# Designing a minibinder against a Haladaptatus DUF7344 protein

The target is a DUF7344 domain-containing protein from Haladaptatus.

Target sequence: MNHPPQTGHPSTRDLTPSIASNVLANATCRTAIQYFSATETDVTDLDELVDYVHEEVATITAPEQARIELVHIHLPKLADYDVIEYDERSEVIRYRSYPQLEAILDLTTQSEGGDEDDG

Starting binder sequence: SRRRRRERERLMRRLERLARRLKRRPGVDPRALERFVGFVREFSDHGFRVSDEDLSNLLSDTFEDAGLTPDEVREFMSIVRRIMAAQQ

Predicted complex (target, then binder):
């Protein structure tokens, strides 16, 4: 008999379909989650995430725009859904892995071949 | 540009007054409203514009989470759109 891991462990808890859909529908929110997969880290600070989102989301024209969207909208929402932990005072973000989100994100990123095919 | 900033500030204060009224209604989540009002204020202060797509996405989820009625959403959005329009 194997007990499931504690609450919050990636392998034992799934997001509801509504939460998963919400997180993945917004390009900035989706890109923020992709950061953790792309860098293979679970913890970052706000400045790192802002730079990544600014570079990856075409509709964001300045880093300050990304920061404002993340701080006021996306990070609090992701924290309310327990997808991340966000400490506003230290500006540290910790991602809690969810296989459902990661599987969908893998599908969207797997279509890119490497630019570095020097053929 | 000085005139547009005054108009944005006036509209922003109207939005903040509306948010204070809405936060007192029992069915409203005050944290969700405060996050969105802060978003609008920061964009207004920096002169950034919100794309219609981003605004629509943010509002549909935020207002459902905040517990606003359709009439309350319409009133809130009418002010937000005017703030964004005053940034021209």
């Amino acid at each position: 008999m194997n007990h499931p891991p504690q609450t919050g462990h990636p392998s034992t808890r799934d997001l509801t379909p509504s939460i998963a859909s919400n997180v993945l529908a917004n390009a900035t929110c989706r890109t923020a989650i992709q950061y953790f997969s792309a860098t293979e880290t679970d913890v970052t600070d706000l400045d790192e995430l802002v730079d990544y989102v600014h570079e990856e989301v075409a509709t964001i024209t300045a880093p300050e725009q990304a920061r404002i969207e993340l701080v006021h909208i996306h990070l609090p929402k992701l924290a309310d859904y327990d997808v991340i932990e966000y400490d506003e005072r230290s500006e540290v973000i910790r991602y809690r892995s969810y296989p459902q989100l990661e599987a969908i994100l893998d599908l969207t990123t797997q279509s890119e071949g490497g630019d570095e095919d020097d053929g | 540009s000085r005139r547009r900033r005054r108009e944005r500030e006036r509209l922003m204060r109207r939005l903040e007054r509306l948010a204070r009224r809405l936060k007192r209604r029992p069915g409203v989540d005050p944290r969700a409203l405060e996050r969105f009002v802060g978003f609008v204020r920061e964009f207004s202060d920096h002169g950034f514009r919100v794309s219609d797509e981003d605004l629509s996405n943010l509002l549909s989820d935020t207002f459902e989470d905040a517990g606003l009625t359709p009439d309350e959403v319409r009133e809130f959005m009418s002010i937000v759109r005017r703030i964004m329009a005053a940034q021209q």

Every structure here is computed, and every binding outcome is inferred from those structures rather than measured.

## The binder's second helix and adjoining loop

The first variant is p.Phe48His/p.Leu58Arg. Binder Phe48, in a loop, rests against target Ala62, Glu64, Gln65 and Ile68, while Leu58, in helix 3, touches target Ile73. The modeled complex suggests that this pair greatly loosens binding relative to the starting design, which remains the incumbent. No reliable binding geometry emerges. Both substitutions put polar groups near target isoleucines, a plausible cost, although their effects cannot be separated.

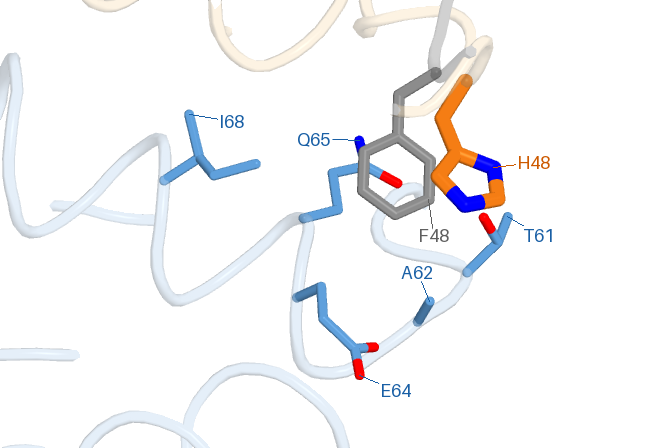
The binder's p.Phe48His, overlaid on the incumbent's pose near target Ala62, Glu64, Gln65 and Ile68, with the old side chain gray, the new one orange and target residues blue. Here and below, any dashes link polar atoms that lie close in one sampled model; the text counts only contacts that most of the models share.

Next, p.Arg35Leu/p.Gly38His/p.Phe39His/p.Phe43Leu alters binder helix 2. Arg35 lies against target Pro76, and Gly38 grazes target His72. Phe39 spans target Ile68, Glu69, His72 and Ile73, and Phe43 meets target Gln65, Ile68 and Glu69. Incorporating these substitutions is predicted to reduce affinity sharply, and they are dropped. The model cannot place the binder with confidence. Losing both phenyl rings may strip too much nonpolar surface from the interface.

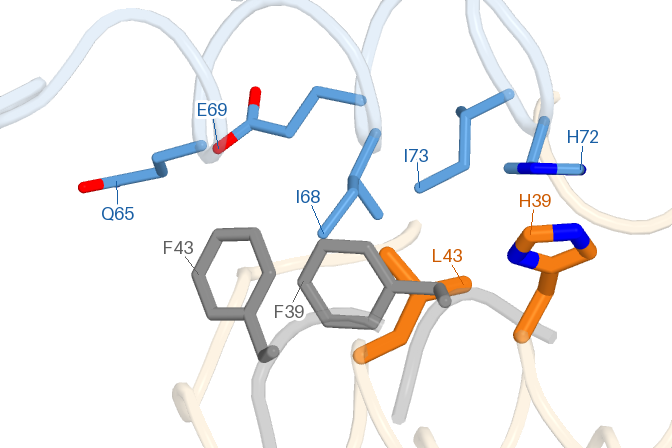
The binder's p.Phe39His and p.Phe43Leu beside target Gln65, Ile68, Glu69, His72 and Ile73.

The variant p.Arg35Trp/p.Phe39Asp/p.Asn57Arg/p.Leu58Met changes the binder residues lying on target Pro76, the Ile68–Ile73 stretch and Ile73 itself, along with Asn57, which has no steady partner. Were the binder to take on this set, the expected result would be a large loss of binding, so the incumbent stays. The docking is uncertain. Binder Asp39 is a reasonable suspect, since it would bring a negative charge against the target's isoleucines and Glu69.

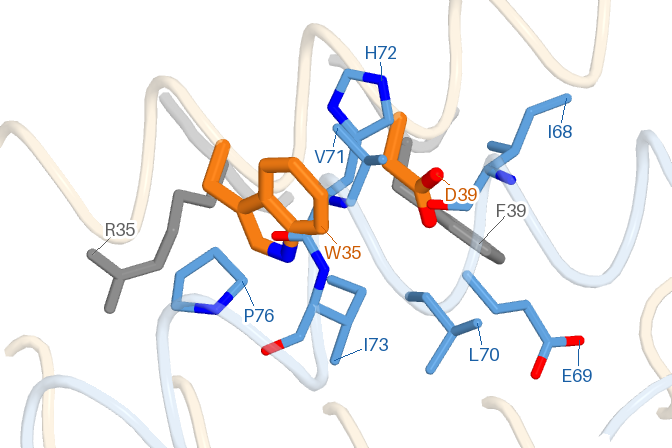
The binder's p.Arg35Trp and p.Phe39Asp, overlaid on the incumbent's pose near target Ile68, Glu69, His72, Ile73 and Pro76.

## The fourth helix and the surface facing target Ile68

The substitution p.Ala85Glu falls in binder helix 4, where the alanine makes no lasting contact with the target. Its predicted consequence for complex formation is essentially no difference, and it is not retained. The glutamate also finds no partner, probably because it lies too far from the interface.

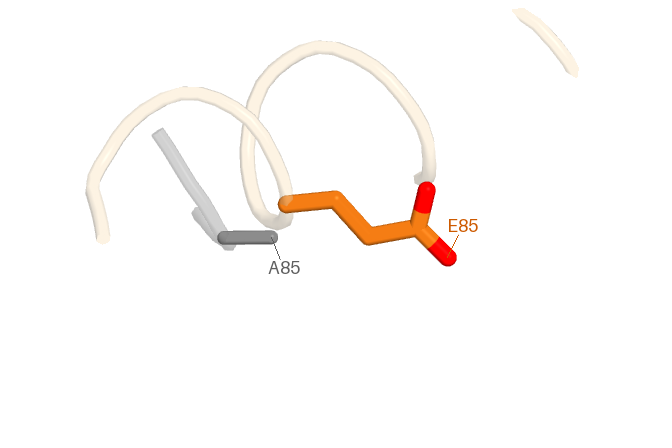
The binder's p.Ala85Glu, with no target residue near enough to draw.

In p.Glu42Gln, the original binder glutamate forms a salt bridge with target Arg67 and leans on target Ile68. The modeled complex suggests that the substitution does not appreciably change binding, and Glu42 stays. The glutamine gives up the salt bridge, keeps the Ile68 contact and reaches target His72. Either the ion pair contributes little, as is common at exposed sites, or the new contact compensates.

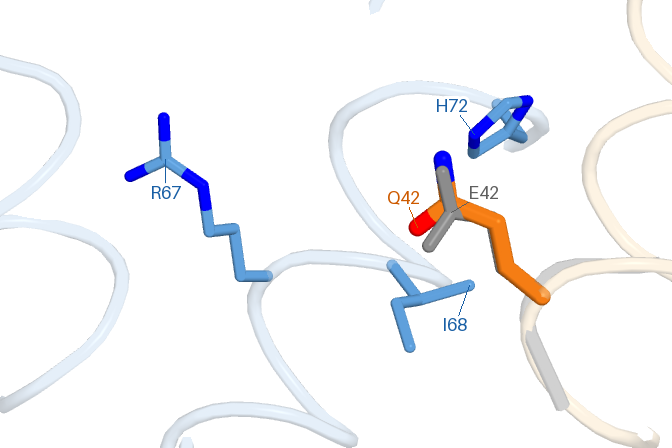
The binder's p.Glu42Gln beside target Arg67, Ile68 and His72.

The pair p.Arg35Lys/p.Phe48Thr replaces the binder arginine on target Pro76 and the loop ring beside target Ala62, Glu64, Gln65 and Ile68. Incorporating it is expected to reduce affinity greatly, and the incumbent stands. No dependable complex is obtained. Lysine preserves the charge, so the small, polar threonine seems the more disruptive change, though neither is tested alone.

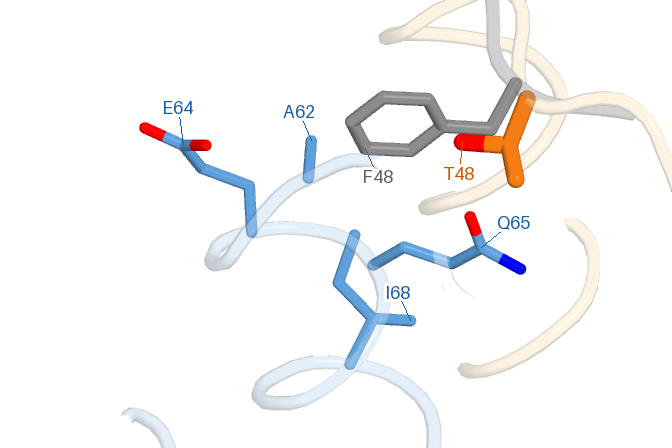
The binder's p.Phe48Thr, overlaid on the incumbent's pose near target Ala62, Glu64, Gln65 and Ile68.

With p.Glu42Pro/p.Phe43Glu, neighboring binder residues change together. Both touch target Ile68; Glu42 also pairs with target Arg67, and Phe43 meets target Gln65 and Glu69. Were the binder to adopt this pair, the predicted result would be a severe loss of binding, so it is discarded. Its position on the target is unresolved. Proline lacks the backbone NH that a helix needs, and the new glutamate could be repelled by target Glu69.

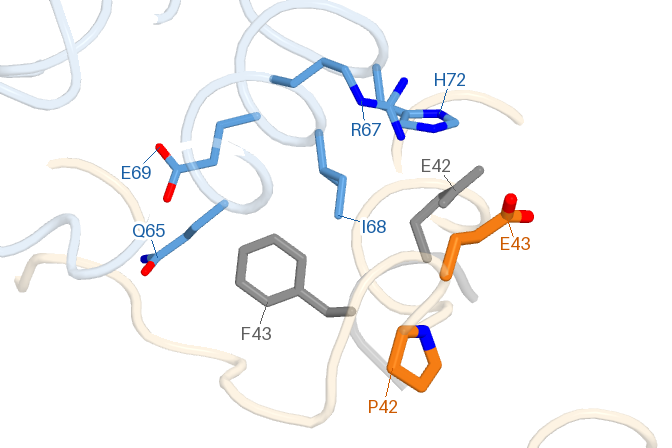
The binder's p.Glu42Pro and p.Phe43Glu, overlaid on the incumbent's pose near target Gln65, Arg67, Ile68 and Glu69.

The variant p.Arg35Phe/p.Gly38Gln/p.Phe39Tyr/p.Phe43Ala revisits the helix 2 face that runs along the target from Gln65 past His72 to Pro76. The computed consequence for complex formation is a large loss, leaving the incumbent in place. New contacts cannot be assigned reliably. Alanine could leave a gap over target Ile68, while the added bulk at binder positions 38 and 39 could crowd target His72.

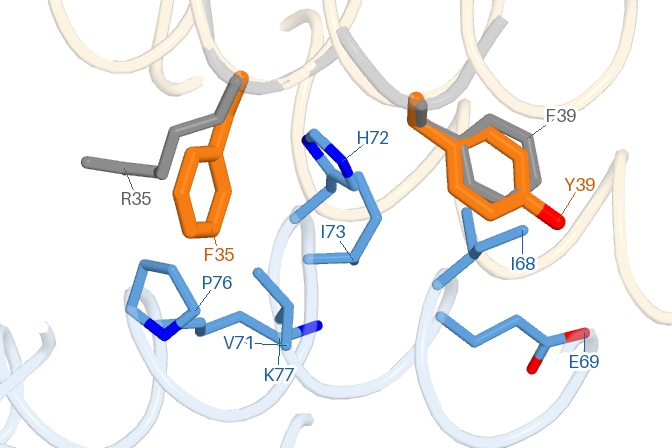
The binder's p.Arg35Phe and p.Phe39Tyr, overlaid on the incumbent's pose near target Ile68, His72, Ile73 and Pro76.

## The third helix and its neighbors

In p.Leu22Ile/p.Thr62Glu, neither original binder residue, in helices 1 and 3 respectively, touches the target consistently. The modeled complex suggests that the pair tightens binding, and this variant becomes the incumbent. Binder Ile22 still has no partner, but Glu62 lies against target Ile73 and Lys77 and forms a salt bridge with the lysine. Glutamate suits such a site, offering methylene groups for packing and a charged tip. It is the likelier contributor, although an internal effect of Ile22 cannot be excluded. Elsewhere, binder Leu58 now meets target Glu69, and binder Asp29 comes near the like-charged target Asp80.

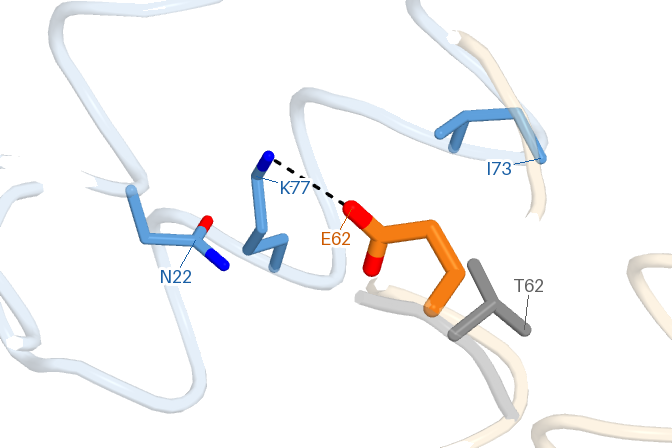
The binder's p.Thr62Glu beside target Asn22, Ile73 and Lys77.

Next comes p.Arg35Lys/p.Phe36Val/p.Phe48Ile/p.Asp61Ser. In the incumbent, Arg35 touches target His72 and Pro76, with a backbone hydrogen bond to His72. Phe36 rests on target Ile73, Phe48 covers the patch around target Gln65, and Asp61 only brushes target Asn22. Incorporating the set is predicted to reduce affinity steeply, and it is not kept. No trustworthy arrangement appears. Shrinking both phenylalanines may weaken packing at separate parts of the interface at once.

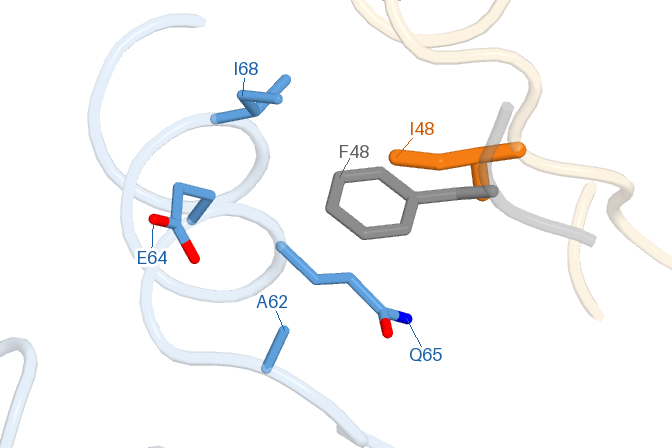
The binder's p.Phe48Ile, overlaid on the incumbent's pose near target Ala62, Glu64, Gln65 and Ile68.

The variant p.Gly38Pro/p.Phe39Tyr/p.Phe43His/p.Leu58Met alters the binder glycine skimming target His72, both rings over target Ile68, and the leucine on target Glu69. The old Phe39 also makes a backbone hydrogen bond to His72. Were the binder to take on these changes, the modeled result would be a large loss of binding, so the incumbent holds. The complex is poorly defined. Proline may distort helix 2, and both new rings bring polar atoms to a nonpolar contact.

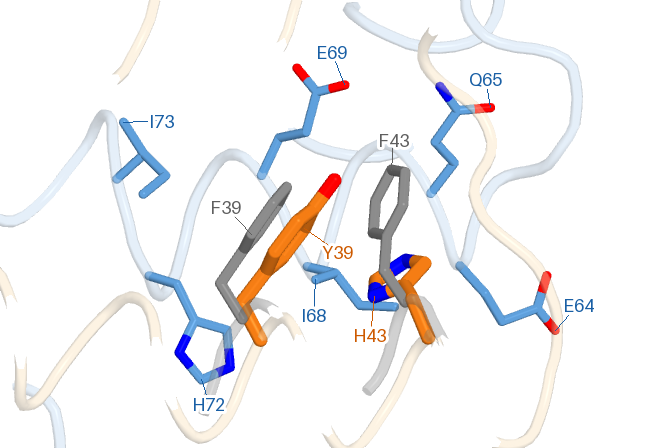
The binder's p.Phe39Tyr and p.Phe43His, overlaid on the incumbent's pose near target Gln65, Ile68, His72 and Ile73.

In p.Phe39Leu/p.Glu42Trp/p.His46Leu/p.Asp65Val, the original binder residues at 39, 42 and 46 all touch target Ile68. Glu42 now hydrogen-bonds to target His72, His46 also meets target Glu64, and Asp65 hydrogen-bonds to target Tyr81. The predicted consequence for complex formation is a heavy loss, and the set is dropped. The binder finds no convincing placement. Greater hydrophobicity evidently does not suffice, perhaps because it sacrifices hydrogen bonds along with the shape of Phe39.

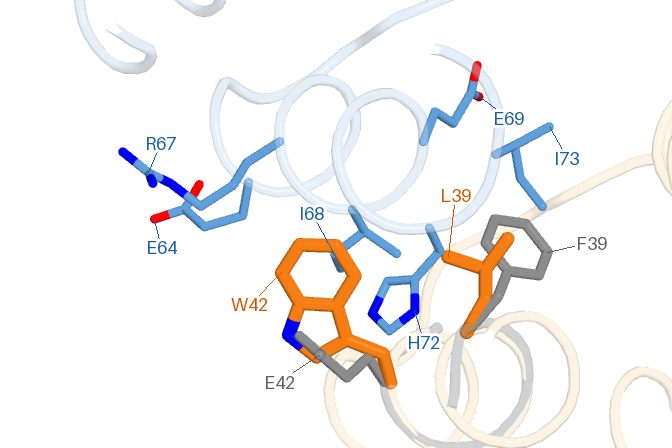
The binder's p.Phe39Leu and p.Glu42Trp, overlaid on the incumbent's pose near target Arg67, Ile68, His72 and Ile73.

## The sites facing target His72 and Gln65

The substitution p.Arg35His replaces the binder arginine that lies on target His72 and Pro76 and makes a backbone hydrogen bond to His72. The modeled complex suggests that it tightens binding, making this the new incumbent. Histidine preserves those contacts and adds a side-chain hydrogen bond to target His72. Its compact ring can both pack and hydrogen-bond, which probably suits this site better than a long, flexible cation.

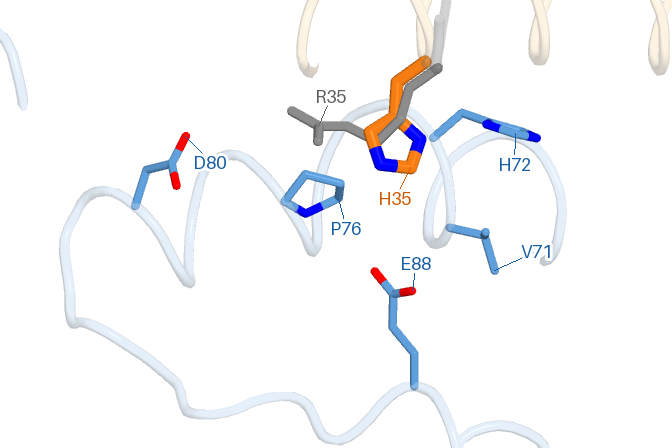
The binder's p.Arg35His beside target Val71, His72, Pro76 and Asp80.

Now p.Phe48Ile is tested alone, replacing the binder ring that touches target Ala62, Glu64, Gln65 and Ile68. Incorporating it is expected to reduce affinity, so Phe48 stays. Isoleucine keeps target Glu64 and Gln65 but no longer reaches Ala62 or Ile68, and binder His35 loses its backbone hydrogen bond to target His72. In this background, the smaller side chain seems to cover the patch less well and may shift the binder's seating.

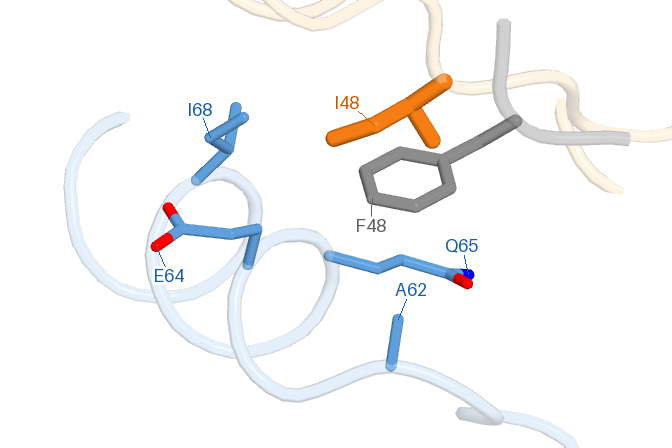
The binder's p.Phe48Ile beside target Ala62, Glu64, Gln65 and Ile68.

The pair p.His35Arg/p.Ser78Ala reverts the binder histidine at target His72 and Pro76 and changes a helix 4 serine with no steady partner. Were the binder to take on both, the predicted result would be a loss of binding, and His35 is retained. Arginine gains a salt bridge with target Asp80 but forfeits the side-chain hydrogen bond to His72, while binder Ala78 stays out of contact. Together with the earlier single substitution, this suggests that histidine's fit outweighs the ion pair.

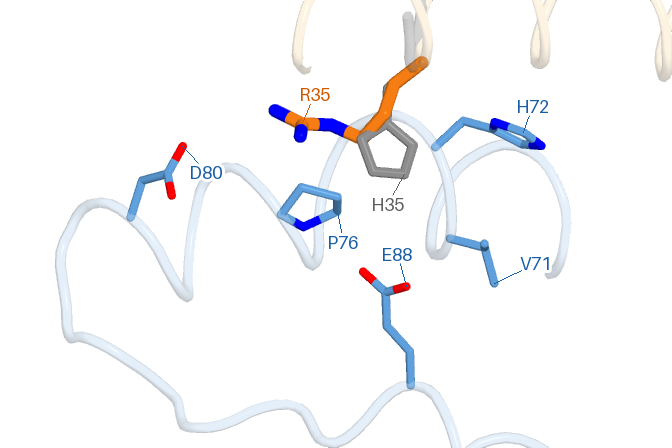
The binder's p.His35Arg beside target Val71, His72, Pro76 and Asp80.

The variant p.Phe36Thr/p.Glu42Phe/p.Phe43Leu/p.Asp65Met replaces binder Phe36 on target Ile73, Phe43 on target Gln65 and Ile68, and the acids that hydrogen-bond to target His72 and Tyr81. The computed consequence for complex formation is a large loss, and the incumbent is unchanged. No binding mode is well supported. Reduced cover for target Ile73 and the missing hydrogen bonds could each contribute.

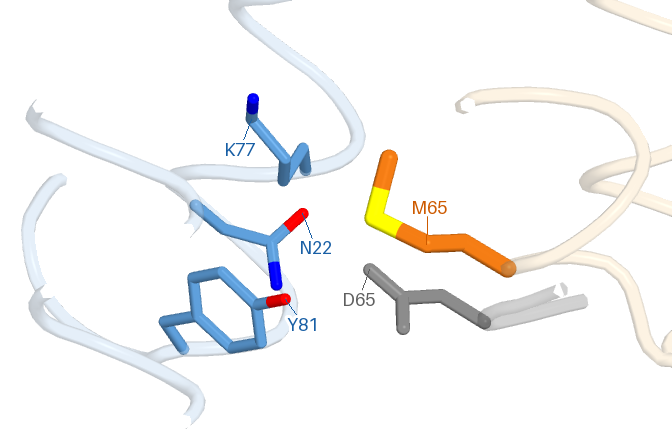
The binder's p.Asp65Met, overlaid on the incumbent's pose near target Asn22, Lys77 and Tyr81.

In p.Glu42Asp/p.Phe43Met/p.Phe48Ile/p.Asp54Gln, the original Glu42 touches target Ile68 and hydrogen-bonds to target His72. Binder Phe43 and Phe48 both meet target Gln65 and Ile68, and Asp54 has no regular contact. The modeled complex suggests that this set tightens binding, and it becomes the incumbent. Binder Asp42 and Met43 keep their predecessors' contacts, Ile48 touches only target Glu64 and Gln65, and Gln54 grazes target Thr59 and Gln65. Since Ile48 alone is unfavorable, its companions must offset or alter its effect. Flexible methionine might help the neighborhood repack, but the contacts do not explain the gain.

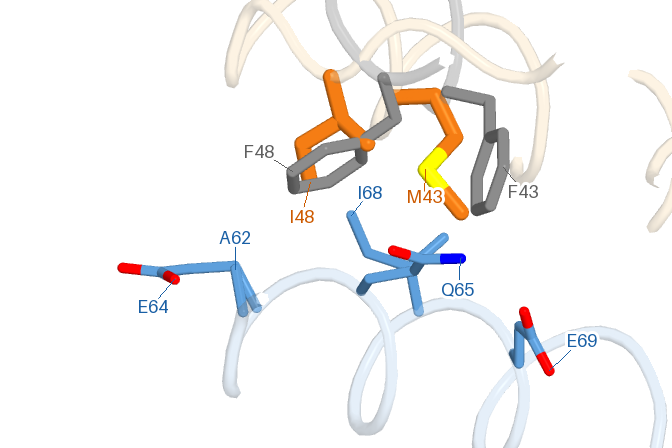
The binder's p.Phe43Met and p.Phe48Ile beside target Ala62, Glu64, Gln65, Ile68 and Glu69.

## What this target wants from a binder

This last incumbent is the best design overall, with a confidently modeled interface and predicted binding far better than at the start. It carries p.Leu22Ile/p.Arg35His/p.Glu42Asp/p.Phe43Met/p.Phe48Ile/p.Asp54Gln/p.Thr62Glu.

Final binder sequence: SRRRRRERERLMRRLERLARRIKRRPGVDPRALEHFVGFVRDMSDHGIRVSDEQLSNLLSDEFEDAGLTPDEVREFMSIVRRIMAAQQ

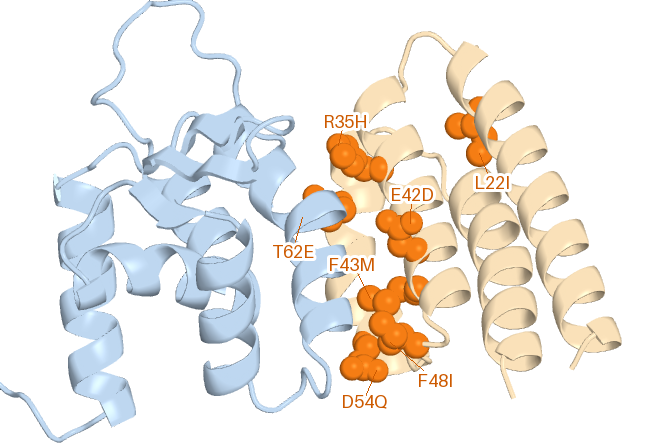
The whole final complex, with the target pale blue, the binder pale orange and side chains that differ from the start shown as orange spheres.

The predictions favor a nonpolar core over target Ile68 and Ile73, built from binder Phe36, Phe39 and Leu59, with phenylalanine or methionine at 43. Every variant that replaces Phe36 or Phe39 fares much worse, though always with other changes present. Binder position 48 appears to need a hydrophobic residue, with isoleucine favored only alongside its companion substitutions.

Around that core, the predictions favor polar residues matched to particular partners. Binder His35 has the clearest individual support and shares target His72 with Asp42 and the backbone of Gly38. Binder His46 meets target Glu64 and Ile68, and Glu62 pairs with target Lys77. Salt bridges are not automatically valuable, as those to target Arg67 and Asp80 appear dispensable.

The predictions argue against proline in helix 2, charged or very small residues at binder positions 39 and 43, and hydrophobic replacement of the hydrogen-bonding residues at 42 and 65, although each warning rests on combined substitutions.